The binder in this study covers a largely helical surface of a winged helix DNA-binding domain-containing protein from Candidatus Marsarchaeota group 2. The patch mixes tyrosines and aliphatic side chains with a few positively charged residues, and the binder is a 120-residue nanobody. Nothing here has been measured: every structure and every effect on binding is a prediction.

Target: MSERVKIRLYILLTLYVYRELSFMGIYKILNGRFKLTKGRLDYHLKQLCQEGLLTYRKSFPFLDGSRVKYRITQKGIDEITEIRNMIEVHIGDFDNEH

Starting nanobody: EVQLAESGGGLVEPGGSLRLSCAASGRISIILLMGWGRQAPGKQRELVATILIFGPTYYVDSVKGRFTISRDNAKNTVYLQMNSLKPEDTAVYYCNAVALLRSGTLEESWGQGTQVTVSS

Predicted structure:
Amino acid sequence: MSERVKIRLYILLTLYVYRELSFMGIYKILNGRFKLTKGRLDYHLKQLCQEGLLTYRKSFPFLDGSRVKYRITQKGIDEITEIRNMIEVHIGDFDNEH
Amino acid sequence: EVQLAESGGGLVEPGGSLRLSCAASGRISIILLMGWGRQAPGKQRELVATILIFGPTYYVDSVKGRFTISRDNAKNTVYLQMNSLKPEDTAVYYCNAVALLRSGTLEESWGQGTQVTVSS
Repeated sequence: MSERVKIRLYILLTLYVYRELSFMGIYKILNGRFKLTKGRLDYHLKQLCQEGLLTYRKSFPFLDGSRVKYRITQKGIDEITEIRNMIEVHIGDFDNEH
Repeated sequence: EVQLAESGGGLVEPGGSLRLSCAASGRISIILLMGWGRQAPGKQRELVATILIFGPTYYVDSVKGRFTISRDNAKNTVYLQMNSLKPEDTAVYYCNAVALLRSGTLEESWGQGTQVTVSS
């Protein structure tokens, strides 16, 4: 399974569990595992939003400046379930591949 | 439907250690994530530690360096080693799992909880 697919899966799973996270919230959880720069994370989040897998809202606390909060959509949840076959082939090898 | 069975909670003095365990069972195809949340009296439940299917871990800042999460895939079991315990770690600790069921649906499940009390 490609690194791109793993990064996308982990973003979706992270937001499924945490429900709503800022950019930095996601970055802290995923940082270091994939040599993930802030620019690369931003790229993936924008792609997932464009695909309808994530949605976002803007929050403007005056003292904190602009913040974006991300959430997983139903389409994003469906994406997690569709990759299970890829996960099973990649991980599973329990004598019964069929 | 996933069943989560927790154990290992108890009463311990500050600076002590506990090891929590949680076994998952049911009609599971793959467990994508396991973890632990905790809820102190009068507070919202917070995620404490998670471990993802390919190994990456996450810890809330207040427990980094003191808590270690691990999983035994053969037993569908997650562990939380809690060292250098403080009174503020007192909470009900809940096992958490995100699984793809054999039916093809995604399910997030929480255990019944186990009490951890840190006091002298």

Residues are numbered sequentially along each chain, without an antibody numbering scheme. At the start, the nanobody's CDR1 loop meets target L13 and V17, CDR2 covers the area around target Y10 and I29, and CDR3 reaches target Y16, I80, T81 and R84. Each candidate makes one change to the baseline, the best design up to that point.

## Candidate 1: aspartate at 54

What happens when F54D puts a negative charge in CDR2?

Prediction: Binding is expected to be about unchanged. Binder F54 lies against target M1, K6 and Y10, and its backbone hydrogen-bonds to Y10. Aspartate gives up the ring, but the candidate cannot be placed reliably, so it is unclear what, if anything, compensates. The baseline keeps F54.

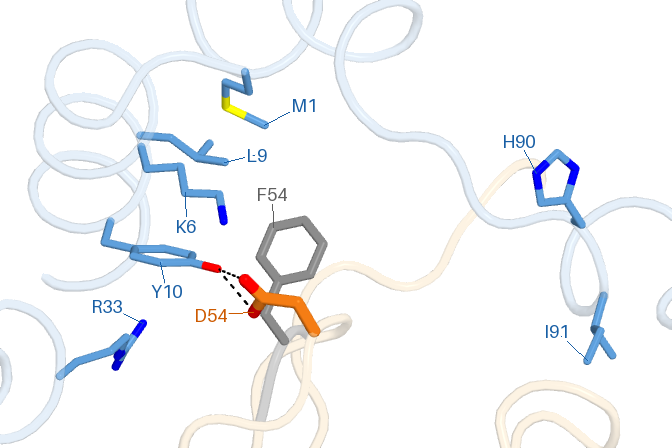
F54D near target M1, K6 and Y10, with the old side chain in gray, the new one in orange and target residues in blue. Each close-up shows one of several predicted models, with close polar atoms joined by dashes; the text follows the consensus of the predictions, so the two can differ.

## Candidate 2: isoleucine at 106

How does L106I, a swap between isomers in CDR3, fare?

Prediction: It underperforms in silico. Binder L106 rests against target Y16 and I80, a natural setting for a hydrophobic side chain. Isoleucine is just as oily but branches closer to the backbone, which may spoil the fit, although its modelled position is uncertain. Leucine stays.

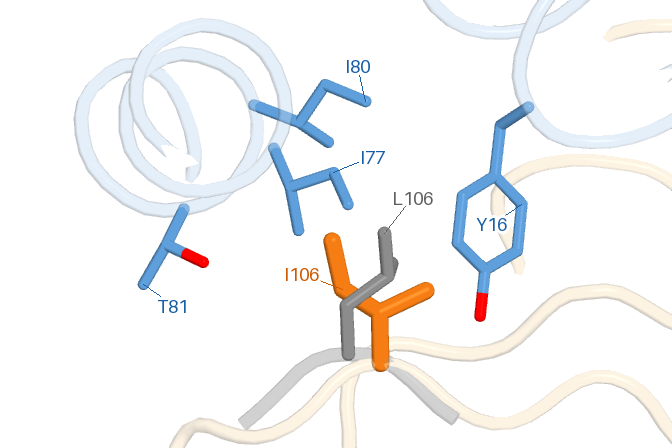
L106I beside target Y16, I77, I80 and T81.

## Candidate 3: isoleucine at 32

What does the same swap do in CDR1, as L32I?

Prediction: The change is expected to reduce affinity and is dropped. Binder L32 makes a leucine-to-leucine contact with target L13. There is no dependable structure for the candidate, but since size and polarity hardly differ, shape is the likely issue.

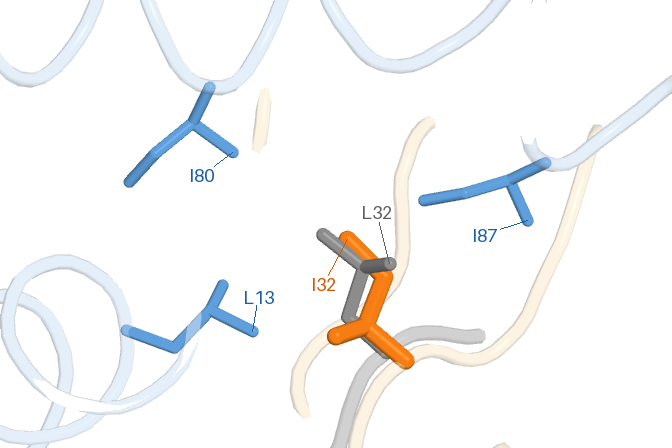
L32I with target L13, I80 and I87.

## Candidate 4: threonine at 52

What if L52T makes this CDR2 side chain smaller and more polar?

Prediction: Computed binding is reduced, so the baseline stands. Binder L52 leans on the ring of target Y10. Threonine offers less nonpolar surface and brings a hydroxyl that needs a partner. Either could be costly, though the new contacts remain unresolved.

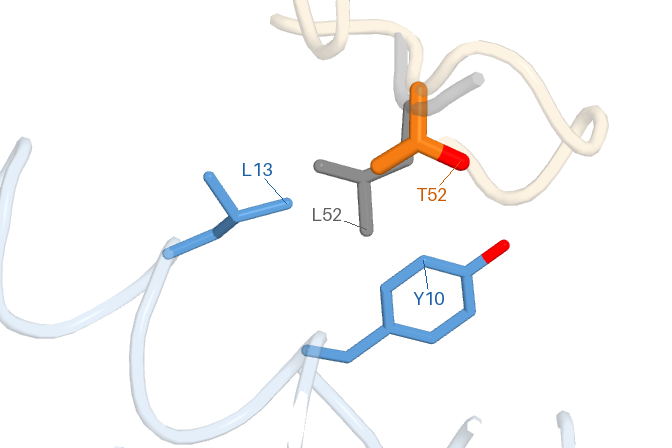
L52T overlaid on the baseline pose, near target Y10 and L13.

## Candidate 5: asparagine at 106

How does CDR3 respond to L106N?

Prediction: The candidate underperforms the baseline in silico and is set aside. Asparagine roughly keeps leucine's outline but presents a polar amide to target Y16 and I80. The docking is uncertain, but shedding water to sit against those hydrophobic side chains would plausibly be a poor trade.

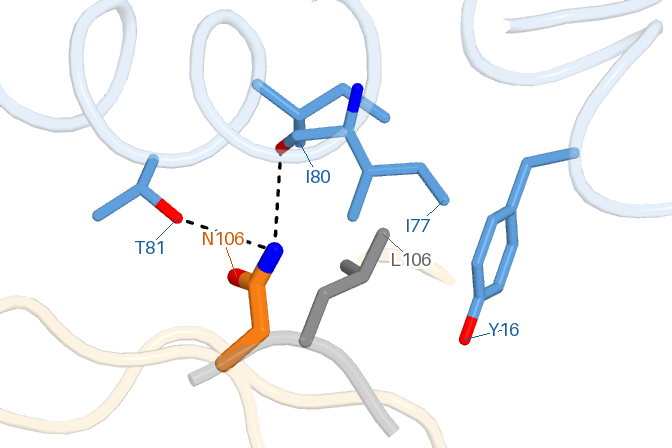
L106N among target Y16, I77, I80 and T81.

## Candidate 6: arginine at 58

What comes of Y58R, which trades a CDR2 ring for a positive charge?

Prediction: Affinity is expected to fall, and tyrosine is retained. Binder Y58 sits against target Y18 and I29. A flexible, charged arginine may cover them less well than a rigid ring, though no trustworthy pose is available to check this.

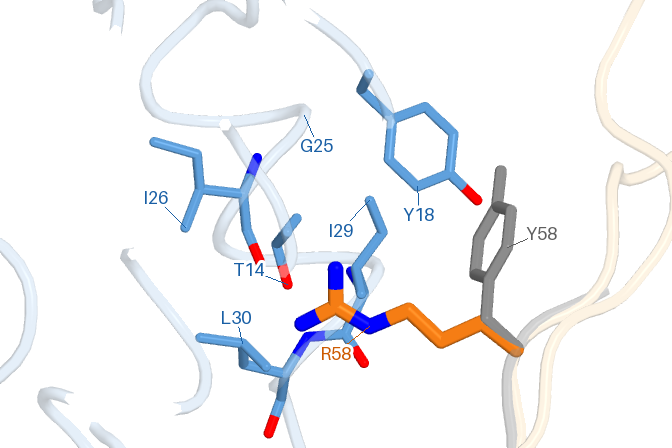
L-shaped or extended, the Y58R side chain is shown overlaid on the baseline pose near target Y18 and I29.

## Candidate 7: aspartate at 106

What is the effect of an acid in CDR3, through L106D?

Prediction: Modelled binding is reduced, and the change is discarded. Target Y16 and I80, the partners of binder L106, offer no positive charge to balance a carboxylate. This pose is also doubtful, but isoleucine, asparagine and aspartate together suggest that both leucine's shape and its hydrophobicity matter.

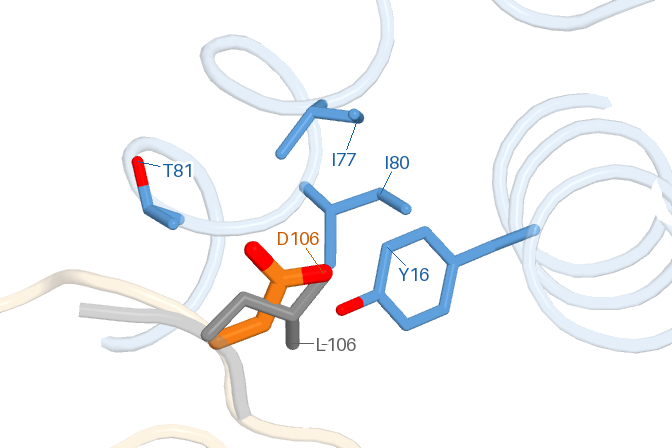
L106D overlaid on the baseline pose, with target Y16, I77, I80 and T81.

## Candidate 8: isoleucine at 52

Does L52I make a difference in CDR2?

Prediction: Computed binding is essentially unchanged, and leucine remains. Isoleucine could supply much the same nonpolar surface to target Y10, although its placement is unsettled. Threonine shares its early branching yet fared worse, which points to size or hydrophobicity as the more important property here.

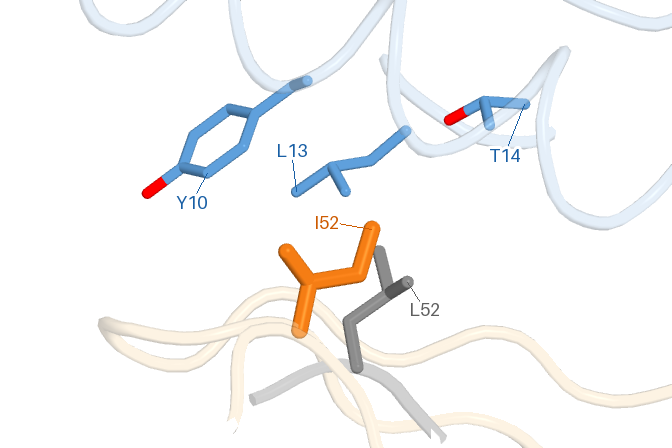
L52I next to target Y10, L13 and T14.

## Candidate 9: valine at 32

What follows when L32V shortens a CDR1 side chain?

Prediction: The candidate underperforms in silico and is not kept. Valine is a carbon smaller than leucine and, like isoleucine, branches next to the backbone. Both may struggle to reach target L13 as binder L32 does, but neither yields a firm structure.

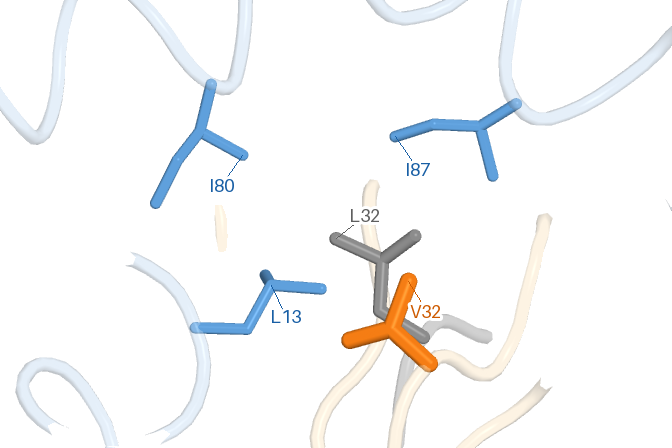
L32V near target L13, I80 and I87.

## Candidate 10: arginine at 52

How does a long, basic side chain do in CDR2, as L52R?

Prediction: The change is expected to reduce affinity, leaving the baseline as it is. Arginine replaces leucine's nonpolar contact with target Y10 and brings positive charge near target R33. The complex is too uncertain to demonstrate repulsion, but threonine and arginine both suggest a site that dislikes polar groups.

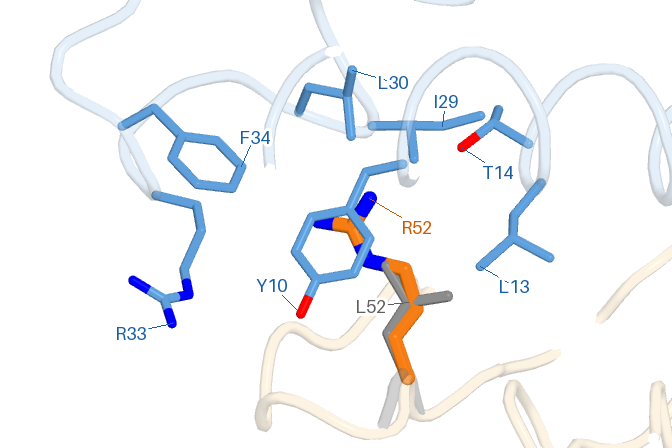
L52R overlaid on the baseline pose, with target Y10, L13, I29 and R33.

## Candidate 11: lysine at 58

And what about Y58K in CDR2?

Prediction: Computed binding is reduced, so Y58 stays. Lysine lacks the flat face that tyrosine offers target Y18 and I29, and its own contacts cannot be assigned. Because both replacements here remove the ring and add a positive charge, those two possible causes cannot be separated.

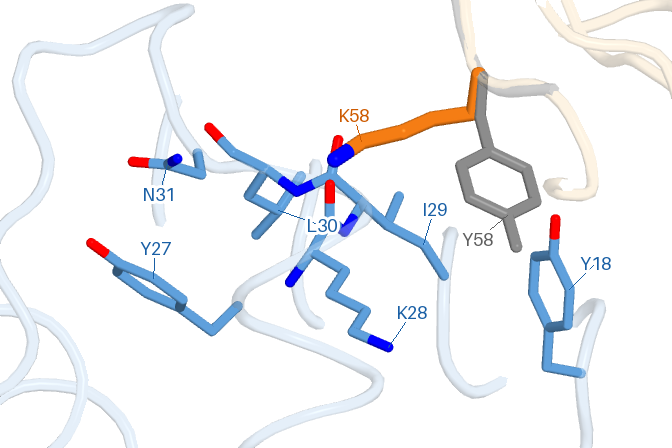
Y58K overlaid on the baseline pose, near target Y18, K28 and I29.

## Candidate 12: serine at 107

What does removing a CDR3 charge with E107S do?

Prediction: The candidate outperforms the baseline in silico and replaces it. Both glutamate and serine only graze target Y16, so local contacts do not explain the gain. Elsewhere, binder I30 comes to rest against target R84, while the backbone of binder F54 loses its hydrogen bond to target Y10. The small, neutral serine may act indirectly, by letting the loops settle differently.

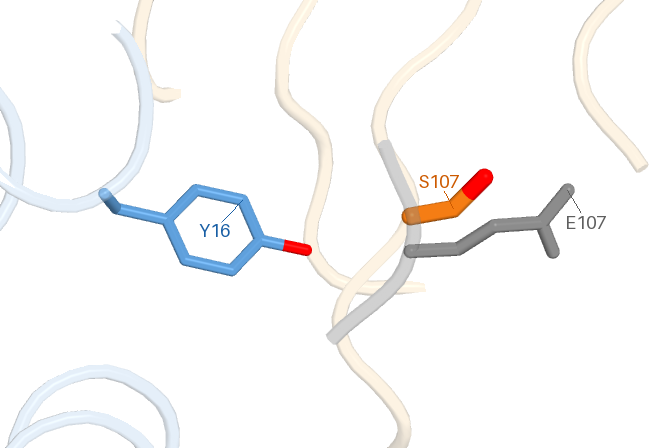
E107S beside target Y16.

## Candidate 13: asparagine at 104

With S107 in place, what happens when G104N adds a side chain to CDR3?

Prediction: The change is expected to enhance affinity, and it joins the baseline. Binder G104 just brushes target T81, whereas asparagine lightly touches both T81 and R84. Its amide suits these polar neighbours, and replacing glycine may steady the loop. Such faint contacts make either explanation tentative.

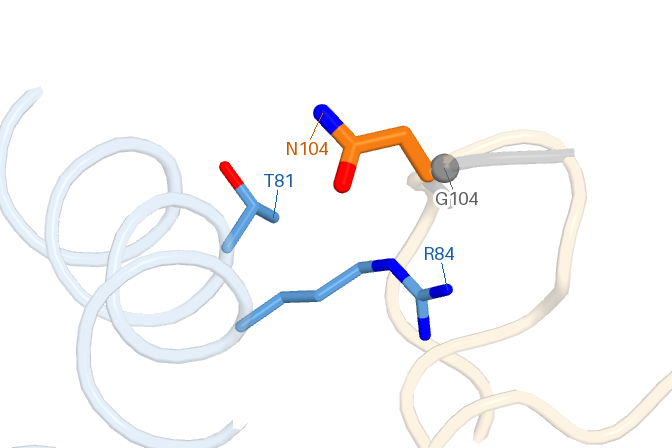
G104N with target T81 and R84.

## Candidate 14: phenylalanine at 32

How does the larger side chain of L32F fare in CDR1?

Prediction: It underperforms in silico and is not carried forward. Where leucine meets target L13, phenylalanine also reaches L9, I80 and I83. However, the nanobody shifts: binder R102 gains a salt bridge with target D95, and binder L106 loses contact with target I77. The ring may fit only by displacing the rest of the interface, a reminder that extra contacts need not add up to a better design.

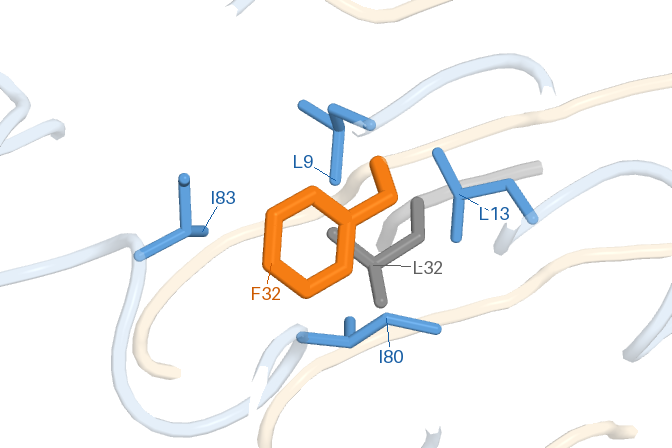
L32F among target L9, L13, I80 and I83.

## Candidate 15: tyrosine at 54

What does one added hydroxyl in CDR2, from F54Y, change?

Prediction: Modelled binding is sharply reduced, and F54 is kept. In the current baseline, this ring nestles against target M1, K6, Y10 and I87. A hydroxyl at its tip might be crowded or lack a hydrogen-bonding partner, but the candidate has no reliable structure to show it.

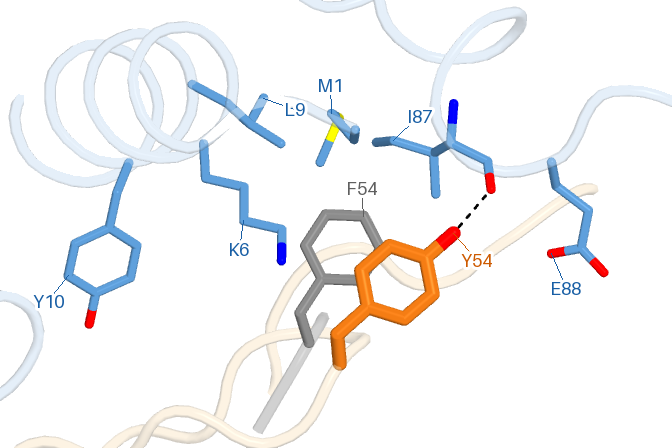
F54Y near target M1, K6, Y10 and I87.

## Candidate 16: valine at 54

What if F54V puts a small hydrophobic residue at that CDR2 position?

Prediction: A large loss of affinity is expected, so the baseline holds. Valine probably cannot span target M1, K6, Y10 and I87 as the ring does, though its placement is in doubt. Size cannot be the whole story, since aspartate was roughly neutral. That test used the starting design, so the demands on this position may have changed with the baseline.

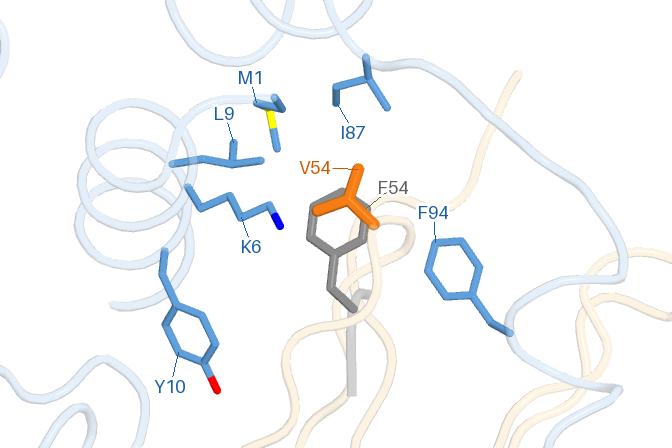
F54V with target M1, K6, Y10 and I87.

## Candidate 17: isoleucine at 98

How much does the extra carbon of V98I matter in CDR3?

Prediction: The candidate underperforms by a wide margin in silico and is dropped. Binder V98 sits against target Y16. Isoleucine preserves its branching and hydrophobicity, so a lack of room is the simplest inference, although the uncertain pose cannot establish a clash.

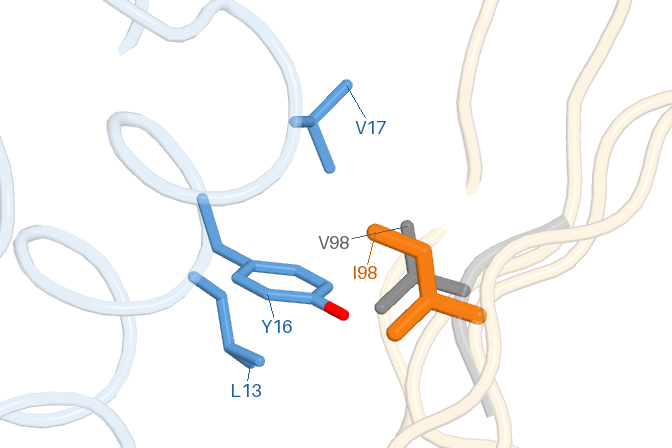
V98I beside target L13, Y16 and V17.

## Candidate 18: arginine at 100

What results from introducing a positive charge in CDR3 with L100R?

Prediction: Computed binding is greatly reduced, and leucine stays. Binder L100 lies along target T81 and R84. An arginine's stem is nonpolar, so R84 can be a good surface for leucine while repelling another arginine. That is a plausible reading, but the candidate's contacts are not well defined.

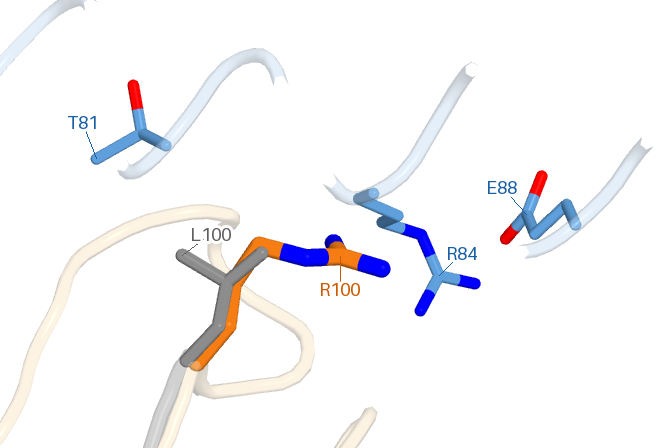
L100R overlaid on the baseline pose, near target T81, R84 and E88.

## Candidate 19: phenylalanine at 52

What happens when L52F brings an aromatic ring to this part of CDR2?

Prediction: Modelled binding is greatly improved, and the change is adopted. In the baseline, binder L52 contacts target Y10 and R33. Phenylalanine keeps Y10, gives up R33 and reaches L13 and I29, apparently filling a hydrophobic space that leucine only partly occupies. This fits the earlier pattern, in which isoleucine was neutral and polar residues did worse.

The neighbours adjust too. Binder I30 gains contact with target E88 and I91, the backbone of binder I53 hydrogen-bonds to target Y10, and binder F54 leaves target K6 and Y10. These rearrangements may contribute to the gain.

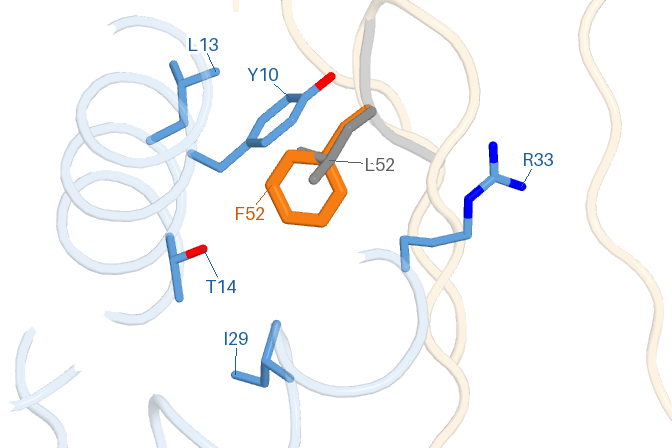
L52F with target Y10, L13, T14, I29 and R33.

## The resulting nanobody

The best design combines E107S, G104N and L52F. It far outperforms the starting nanobody in silico, and its interface is predicted with confidence.

Final nanobody: EVQLAESGGGLVEPGGSLRLSCAASGRISIILLMGWGRQAPGKQRELVATIFIFGPTYYVDSVKGRFTISRDNAKNTVYLQMNSLKPEDTAVYYCNAVALLRSNTLSESWGQGTQVTVSS

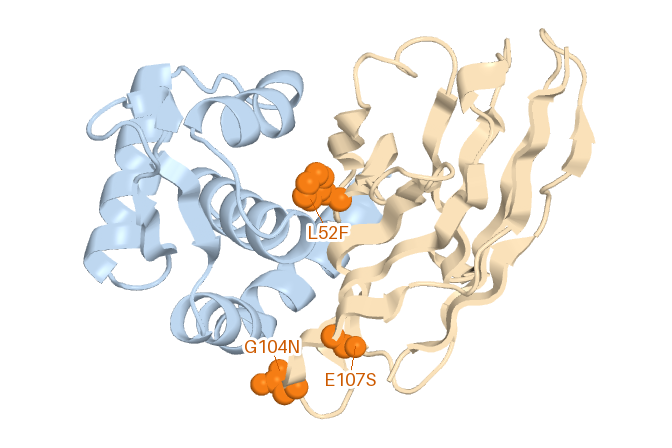
The final complex, with the target in pale blue, the binder in pale orange and the side chains that differ from the start as orange spheres.

## What this target wants

The predictions favor closely fitted hydrophobic side chains across the helices. In CDR2, that means phenylalanine at binder position 52, against target Y10, L13 and I29. Binder F54, which ends up against target M1, H90, I91 and F94, is preferred to tyrosine or valine. Binder Y58, finally beside target K28 and I29, is preferred to either basic replacement.

The aliphatic positions appear to need particular shapes. The models favor binder L32 against target L13 and I87, V98 against target Y16 and V17, L100 against target T81 and R84, and L106 against target Y16, I77 and I80.

Polar groups complete the predicted interface. Target R84 hydrogen-bonds to binder S29, N104 and the backbone of L101, while target Y18 hydrogen-bonds to binder T50 and target R19 forms a salt bridge with binder E108. Of these binder positions only 104 was varied, and asparagine is favored over glycine. At the marginal position 107, serine is favored over glutamate.

The predictions argue against positive charge at binder positions 52, 58 and 100, threonine at 52, polar residues at 106, and added bulk at 32 or 98. Even swapping leucine for isoleucine is disfavored at 32 and 106, so on this surface a chemically conservative change still has to match the local shape.